# Shaping a nanobody against an S4 domain protein

The target was an RNA-binding S4 domain-containing protein from Bacteroidota, possibly just one domain of the full protein. The site spanned a helical stretch of charged and hydrophobic residues, along with neighboring strands and loops.

Target sequence: MRADVYLWAVRLFKTRATAAEALRSGQVSIGGTEIKASRDVKPGEVLVLRRTGYHQHFEITGLPRTRVGPSLVPGLLREVTPPEERERRELWEFAQRASAGYGGLGRPTKKDRRDLNDFME

The binder was a 118-residue nanobody, numbered sequentially here rather than by an antibody scheme.

Starting sequence: EVQLQESGGGLVQAGGSLRLSCAASGSDFSLLEFGWYRQAPGKQREVVAVIFASGRTKYVDSVKGRFTISRDNAKNTVYLQMNSLKPEDTAVYYCNVQDVFNPDENEWGKGTLVTVSS

Predicted structure:
Amino acid sequence: MRADVYLWAVRLFKTRATAAEALRSGQVSIGGTEIKASRDVKPGEVLVLRRTGYHQHFEITGLPRTRVGPSLVPGLLREVTPPEERERRELWEFAQRASAGYGGLGRPTKKDRRDLNDFME
Amino acid sequence: EVQLQESGGGLVQAGGSLRLSCAASGSDFSLLEFGWYRQAPGKQREVVAVIFASGRTKYVDSVKGRFTISRDNAKNTVYLQMNSLKPEDTAVYYCNVQDVFNPDENEWGKGTLVTVSS
């Protein structure tokens, strides 16, 4: 399964286009090597996603046929982020949520944002 | 898709206590991270407390020592225990849920009004 399809199918990205952009910009690696959108991923491989201020680690535990609902993701993907990275993530995430204007009234739902992103692309 | 329902708001005198509840449905609760936010009239929505999937919590300074966020995975419910309430705590309180795997995707509840009278 192509990396861009997998990342979208397990809901790590809202659209396949945003998953492909993350891959093109070098935000995703396996075994310390940045991967391309066309790379086939396999169960047992560990994806490392570069976030702002920390790295998330995900073990692939299954391959879906198509994009799944949120309840099916735990059977396909397991977060294995090291404890130190997890703590850095939590500090950074709280700082972002504490920023003025975060979560303002009328923030779009997942569907609304996906539709807007598709329109603008 | 996760759906959220807040409850427990109401009118309370200063110094009193309230417990807000947020029932979540439609997803694996253990992979979700929750926050309580509030919005007073004429102000921007602000974070109050967050509980991460790890169980760790963080609070804005104005509520530390007075408010406690907790979760009950068996009941798919998140709570905000609010003690020593002040008039400045008056706001609509919103539950927010975020998926650990996609931090840009989240859902909001409809809100529950808390009014603290002097």

All structures and binding outcomes below were computed, not measured. Each design was made from the best one so far, the baseline, and compared with it.

## CDR2 and CDR3 across the site

In the first design, F52R left the predicted stability of the complex about unchanged. The binder's Phe52, in CDR2, had rested against Glu90 on the target helix. Arginine formed salt bridges with target Glu90 and Glu93, but also approached the positive charge of target Arg89. The binder shifted, and its Val47 and Val50 lost some packing on the helix. Gains and losses apparently canceled, and Phe52 stayed.

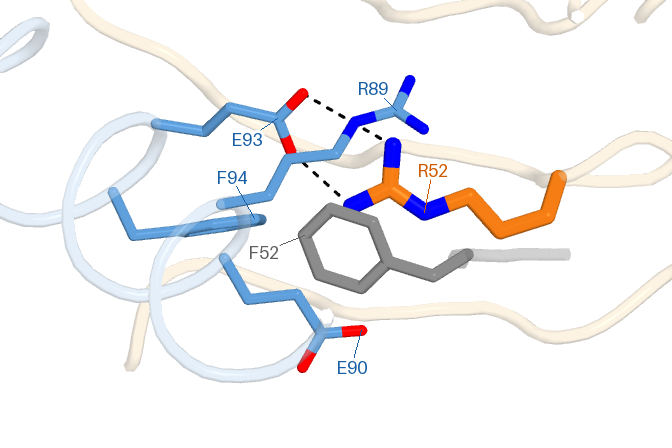
F52R beside target Arg89, Glu90 and Glu93, with the old side chain gray, the new one orange and target residues blue. These views use one predicted model apiece and draw its polar contacts as dashes; the text goes by what most predictions agree on, which may be fewer bonds.

Engineered into the baseline, R56N+F101V tightened predicted binding. In CDR2, Asn56 replaced a salt bridge to target Glu90 with a hydrogen bond and packing. In CDR3, Val101 kept the backbone hydrogen bond to target Arg51 but lay against Leu12, where phenylalanine had met Phe58 and Val73. The binder moved, its Glu33 gaining a salt bridge to target Arg97 and its Asn102 losing a hydrogen bond to target Arg11. Smaller side chains may have allowed a better fit, though neither mutation was tested alone. Both entered the baseline.

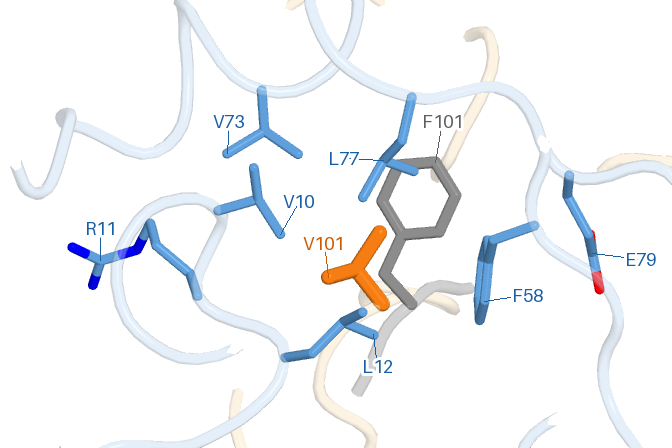
F101V among target Leu12, Phe58 and Val73.

With F52L+K58R, the binder was predicted to bind far less avidly. Its Phe52 had touched target Glu90, while its Lys58 lay along Glu90, Leu91 and Phe94. The variant could not be placed reliably, so no new contacts explained the loss, and it was dropped.

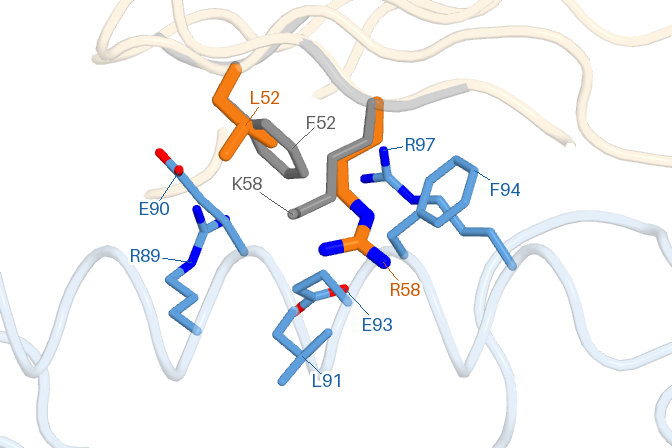
F52L+K58R laid onto the earlier design's pose, near target Glu90, Leu91 and Phe94.

The computed verdict on D28W+K58W was that it weakened binding. In CDR1, Trp28 met target Pro74 just as aspartate had. In CDR2, Trp58 kept target Phe94 but lost lysine's contacts with Glu90 and Leu91. A rigid ring may follow this helix less well than a flexible chain. Neither mutation was kept.

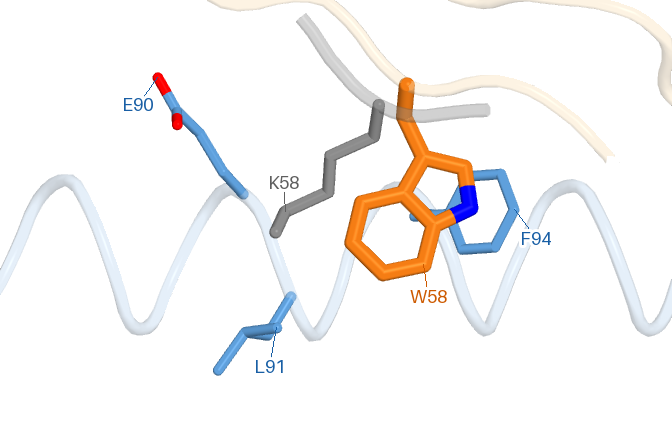
K58W beside target Glu90, Leu91 and Phe94.

Predicted binding after N56T+V101I was weaker. The binder's Thr56 reproduced asparagine's contacts with target Glu90. Its Ile101 reached beyond target Leu12 to Val73 and Leu77, but lost the backbone hydrogen bond to Arg51. The binder also shifted, breaking the bridge from its Glu33 to target Arg97. Extra hydrophobic contact seemingly did not repay those losses, and the baseline stood.

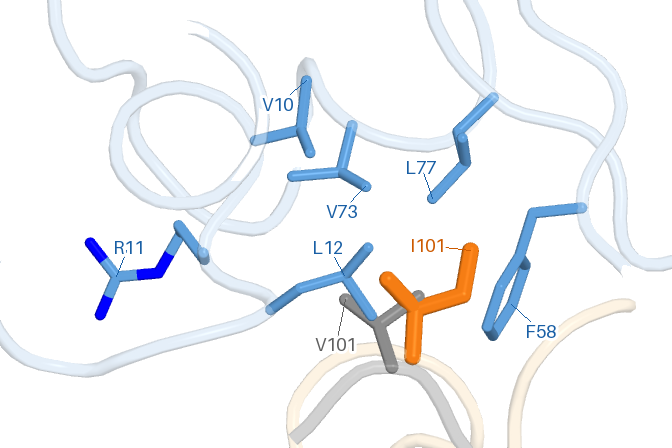
V101I among target Leu12, Val73 and Leu77.

## CDR1, CDR3 and the target's arginines

Modeling suggested that, upon D28W+E33Y, the binder lost much of its affinity. Its Asp28 had touched target Pro74, and its Glu33 had paired with target Arg89 and Arg97. No trustworthy pose emerged, and the pair was discarded. Removing the negative charge beside those arginines was a plausible cause, although E33Y was not isolated.

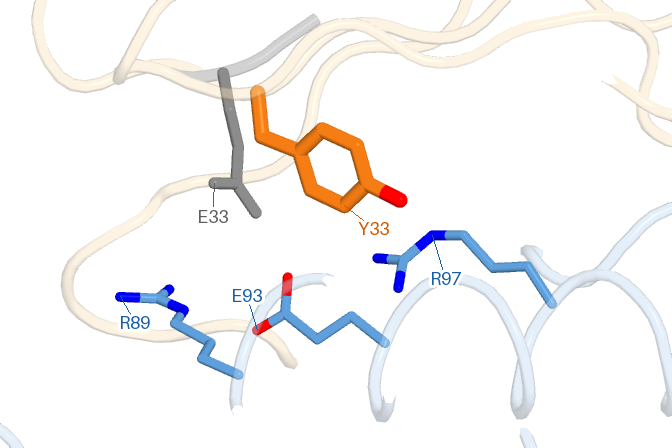
E33Y near target Arg89, Glu93 and Arg97.

The predicted outcome of V101Y+P103Q was a less stable complex. The binder's Tyr101 lay against target Phe58 and Glu79, giving up Leu12 and the backbone bond to Arg51. Its Gln103 only grazed target Arg51, where proline had packed. The binder moved and gained contacts with target Lys14 and Lys110, but its Val100 lost a backbone bond to target Gln56. The loop had probably slipped out of alignment with the target's strands, and neither mutation went forward.

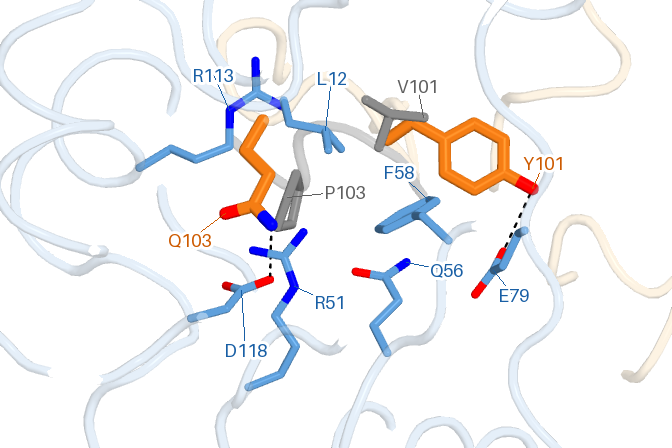
V101Y+P103Q with target Leu12, Arg51, Gln56, Phe58 and Glu79.

Introduced into the baseline, P103K+D104Y greatly loosened modeled binding and was set aside. The binder's Pro103 had leaned on target Arg51, while its Asp104 had no lasting contact. Losing proline's rigidity or adding positive charge near an arginine might have hurt, but there was no dependable pose to check.

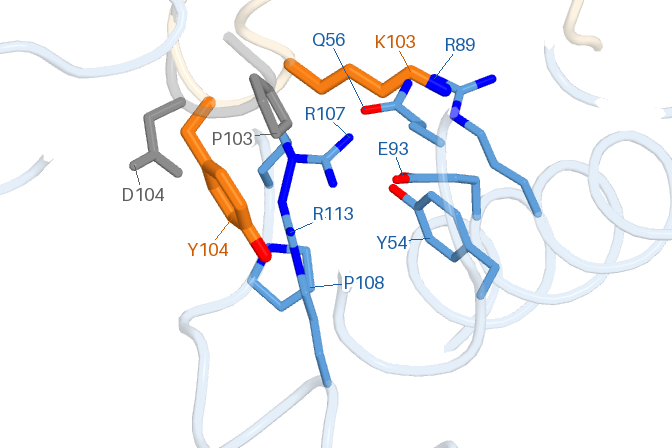
P103K+D104Y laid onto the earlier design's pose, with target Tyr54, Gln56, Arg107 and Arg113.

With V100S+N106T, the binder was expected to bind less avidly. Its Val100 had packed against target Arg89 and made a backbone hydrogen bond to Gln56, whereas serine merely brushed both. Its Thr106 lost asparagine's faint contact with target Gly106 and Arg107. The backbone bond from binder Val101 to target Arg51 also disappeared, suggesting that Val100 had helped hold the loop in place. The baseline was retained.

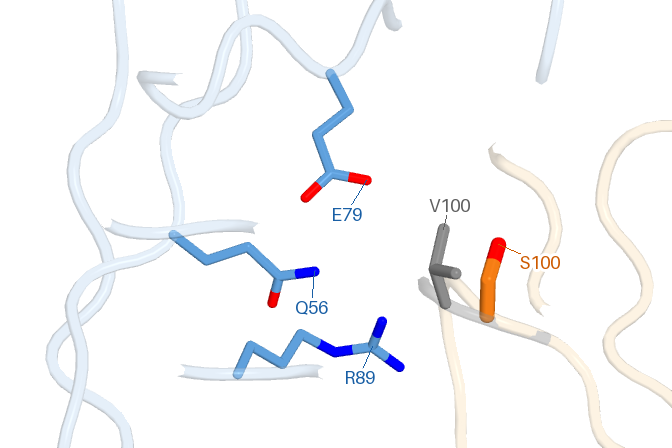
V100S beside target Gln56, Glu79 and Arg89.

The prediction for E33D was that it strengthened binding. The shorter CDR1 side chain kept its salt bridge with target Arg89 and released Arg97, which now hydrogen bonded and packed with the binder's framework Tyr37. Shortening the acid may have preserved the useful charge while freeing Arg97 for another partner. Asp33 joined the baseline.

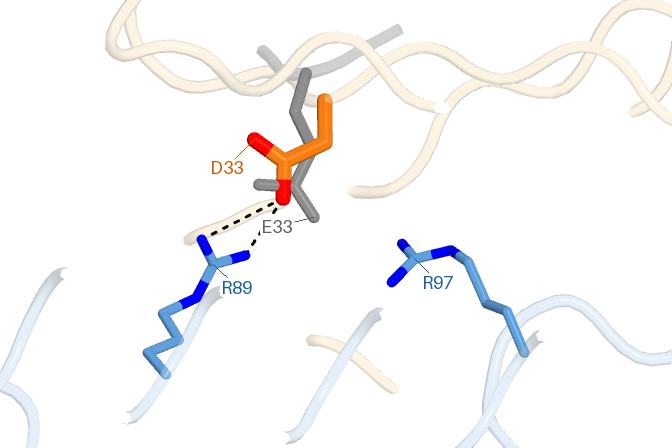
E33D with target Arg89 and Arg97.

## CDR2 on the helix, and the loops around it

Computed binding after K58R was about the same. The binder's Arg58 still lay against target Leu91 and Phe94, and traded lysine's contact with Glu90 for a salt bridge to Glu87. Surface salt bridges compete with water, which may explain the lack of benefit. The baseline kept lysine.

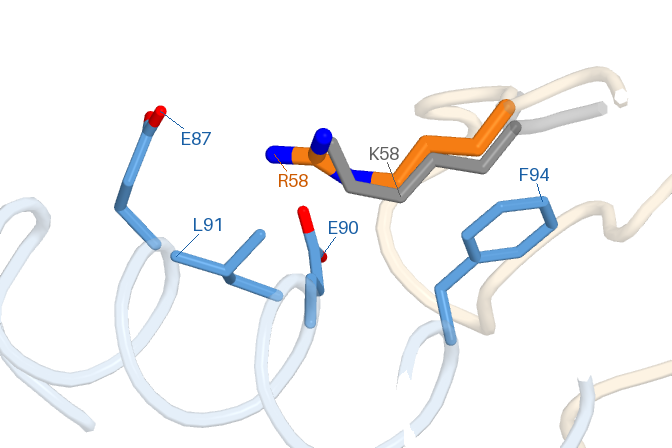
K58R beside target Glu87, Glu90, Leu91 and Phe94.

Modeling indicated that F52L+N102Y cost the binder a great deal of affinity. Its Phe52 had sat against target Glu90, and its Asn102 had only skimmed Arg51 and the target loop from Arg11 to Lys14. The variant had no reliable placement and was dropped. It shared F52L with an earlier steep loss, which cast suspicion on leucine without proving it responsible.

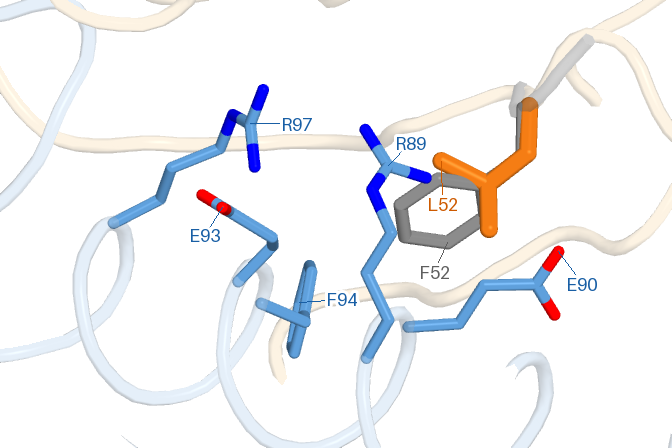
F52L laid onto the earlier design's pose, near target Glu90, Glu93 and Phe94.

The predicted outcome of K58R+D99S was a far more stable complex, and it became the baseline. The binder's Arg58 packed against target Leu91 and Phe94, as lysine had, while neither aspartate nor serine at binder position 99 made a steady target contact. Elsewhere in CDR3, Val101 gained packing on target Phe58, and Glu105 on target Arg11. Because K58R alone had changed little, the gain pointed to D99S, by itself or together with Arg58. Serine perhaps acted indirectly, letting CDR3 settle more closely.

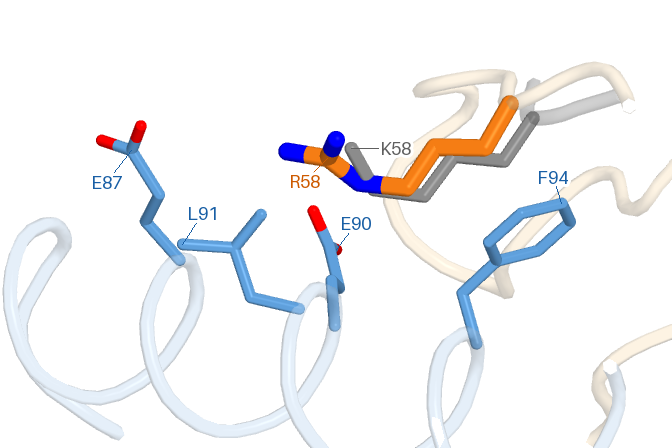
K58R with target Glu87, Leu91 and Phe94.

Built into this baseline, F52I+E107Y sharply loosened predicted binding and was rejected. The binder's Ile52 still touched target Glu90, and its position 107 had no lasting contact before or after. However, the binder shifted: its Ser54 lost a hydrogen bond to Glu90, its Asn56 lost packing there, and its Glu105 lost packing on target Arg11. A branched side chain may have supported the CDR2 arrangement less well than a flat ring.

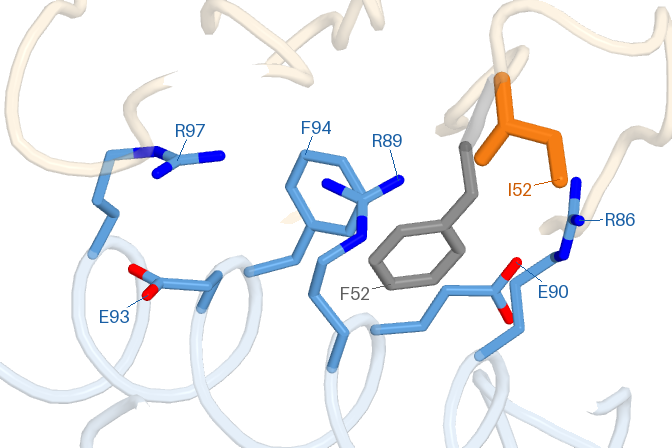
F52I near target Arg89, Glu90, Glu93 and Phe94.

With F52I+N56D, the modeled binder bound far less avidly. Its Ile52 touched target Phe94 as well as Glu90, but its Asp56 put a negative charge beside Glu90, where asparagine had hydrogen bonded. In the shifted pose, binder Arg58 gained a salt bridge to Glu90, while binder Ser54 again lost its hydrogen bond and CDR3 lost some packing. Repulsion likely added to any cost of removing the ring. The baseline held.

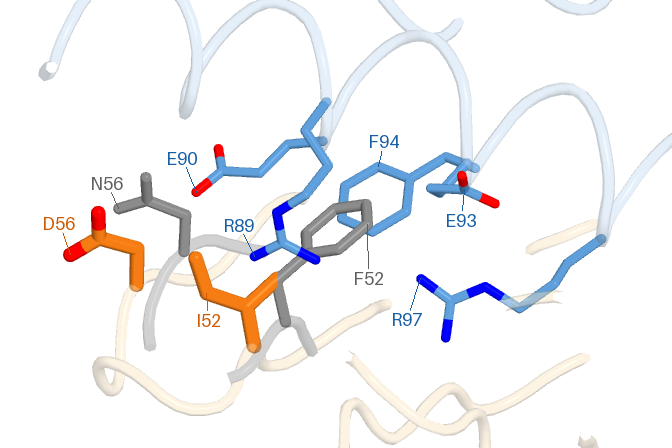
F52I+N56D beside target Glu90, Glu93 and Phe94.

The computed verdict on S30Y+F52L was that it greatly weakened binding. The binder's Ser30, in CDR1, had scarcely reached target Pro74, and its Phe52 had packed against target Glu90. No credible pose was available to explain the loss, and the pair was dropped. The result echoed the other Leu52 designs, though the bulky tyrosine could have contributed.

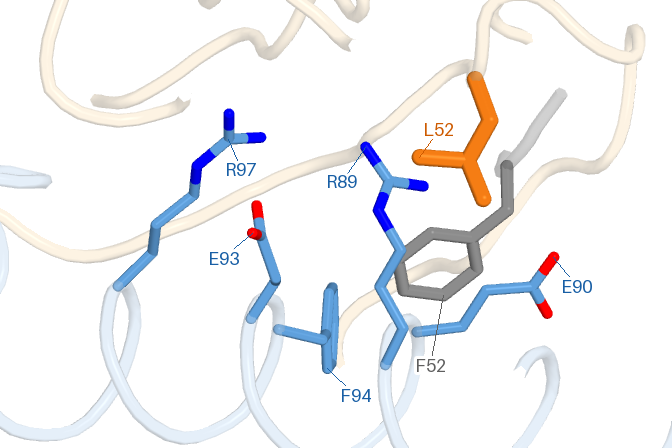
F52L near target Arg89, Glu90, Glu93 and Phe94.

## The whole interface

The best design overall came from the K58R+D99S step. It carried E33D+R56N+K58R+D99S+F101V and was predicted to bind far better than the starting nanobody, with a confidently modeled interface.

Final sequence: EVQLQESGGGLVQAGGSLRLSCAASGSDFSLLDFGWYRQAPGKQREVVAVIFASGNTRYVDSVKGRFTISRDNAKNTVYLQMNSLKPEDTAVYYCNVQSVVNPDENEWGKGTLVTVSS

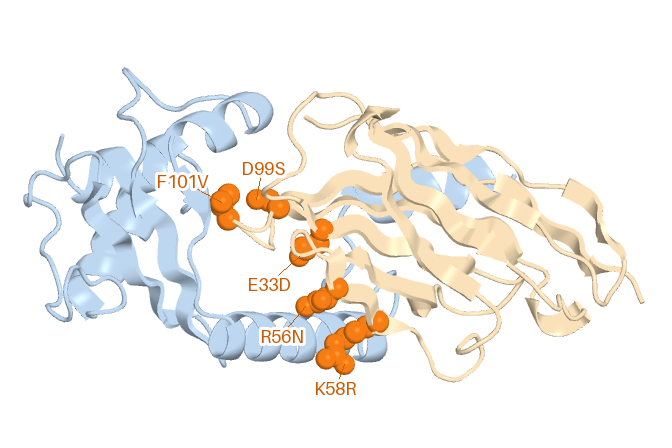
The final complex, with the target pale blue, the binder pale orange and side chains that differ from the start as orange spheres.

Along the target helix, the predictions favored a short acid at binder position 33 for target Arg89, leaving target Arg97 to the binder's Tyr37 and Gln98. Target Glu90 was best served by the binder's Phe52 with the neutral hydrogen bonders Ser54 and Asn56. Target Leu91 and Phe94 suited a long, flexible arginine or lysine at binder position 58, with binder Val47 and Val50 also covering Phe94.

In CDR3, the predictions favored serine at 99 and compact valines at 100 and 101, whose backbones bonded to target Gln56 and Arg51. The best design also kept Pro103, and its Glu105 paired with target Arg11 and Arg67.

The binder changes to avoid were all seen in paired mutations, so each remained an inference: leucine or isoleucine at 52, an acid at 56, tyrosine at 33, tryptophan at 58, and CDR3 substitutions that gave up backbone hydrogen bonds, even in exchange for more packing.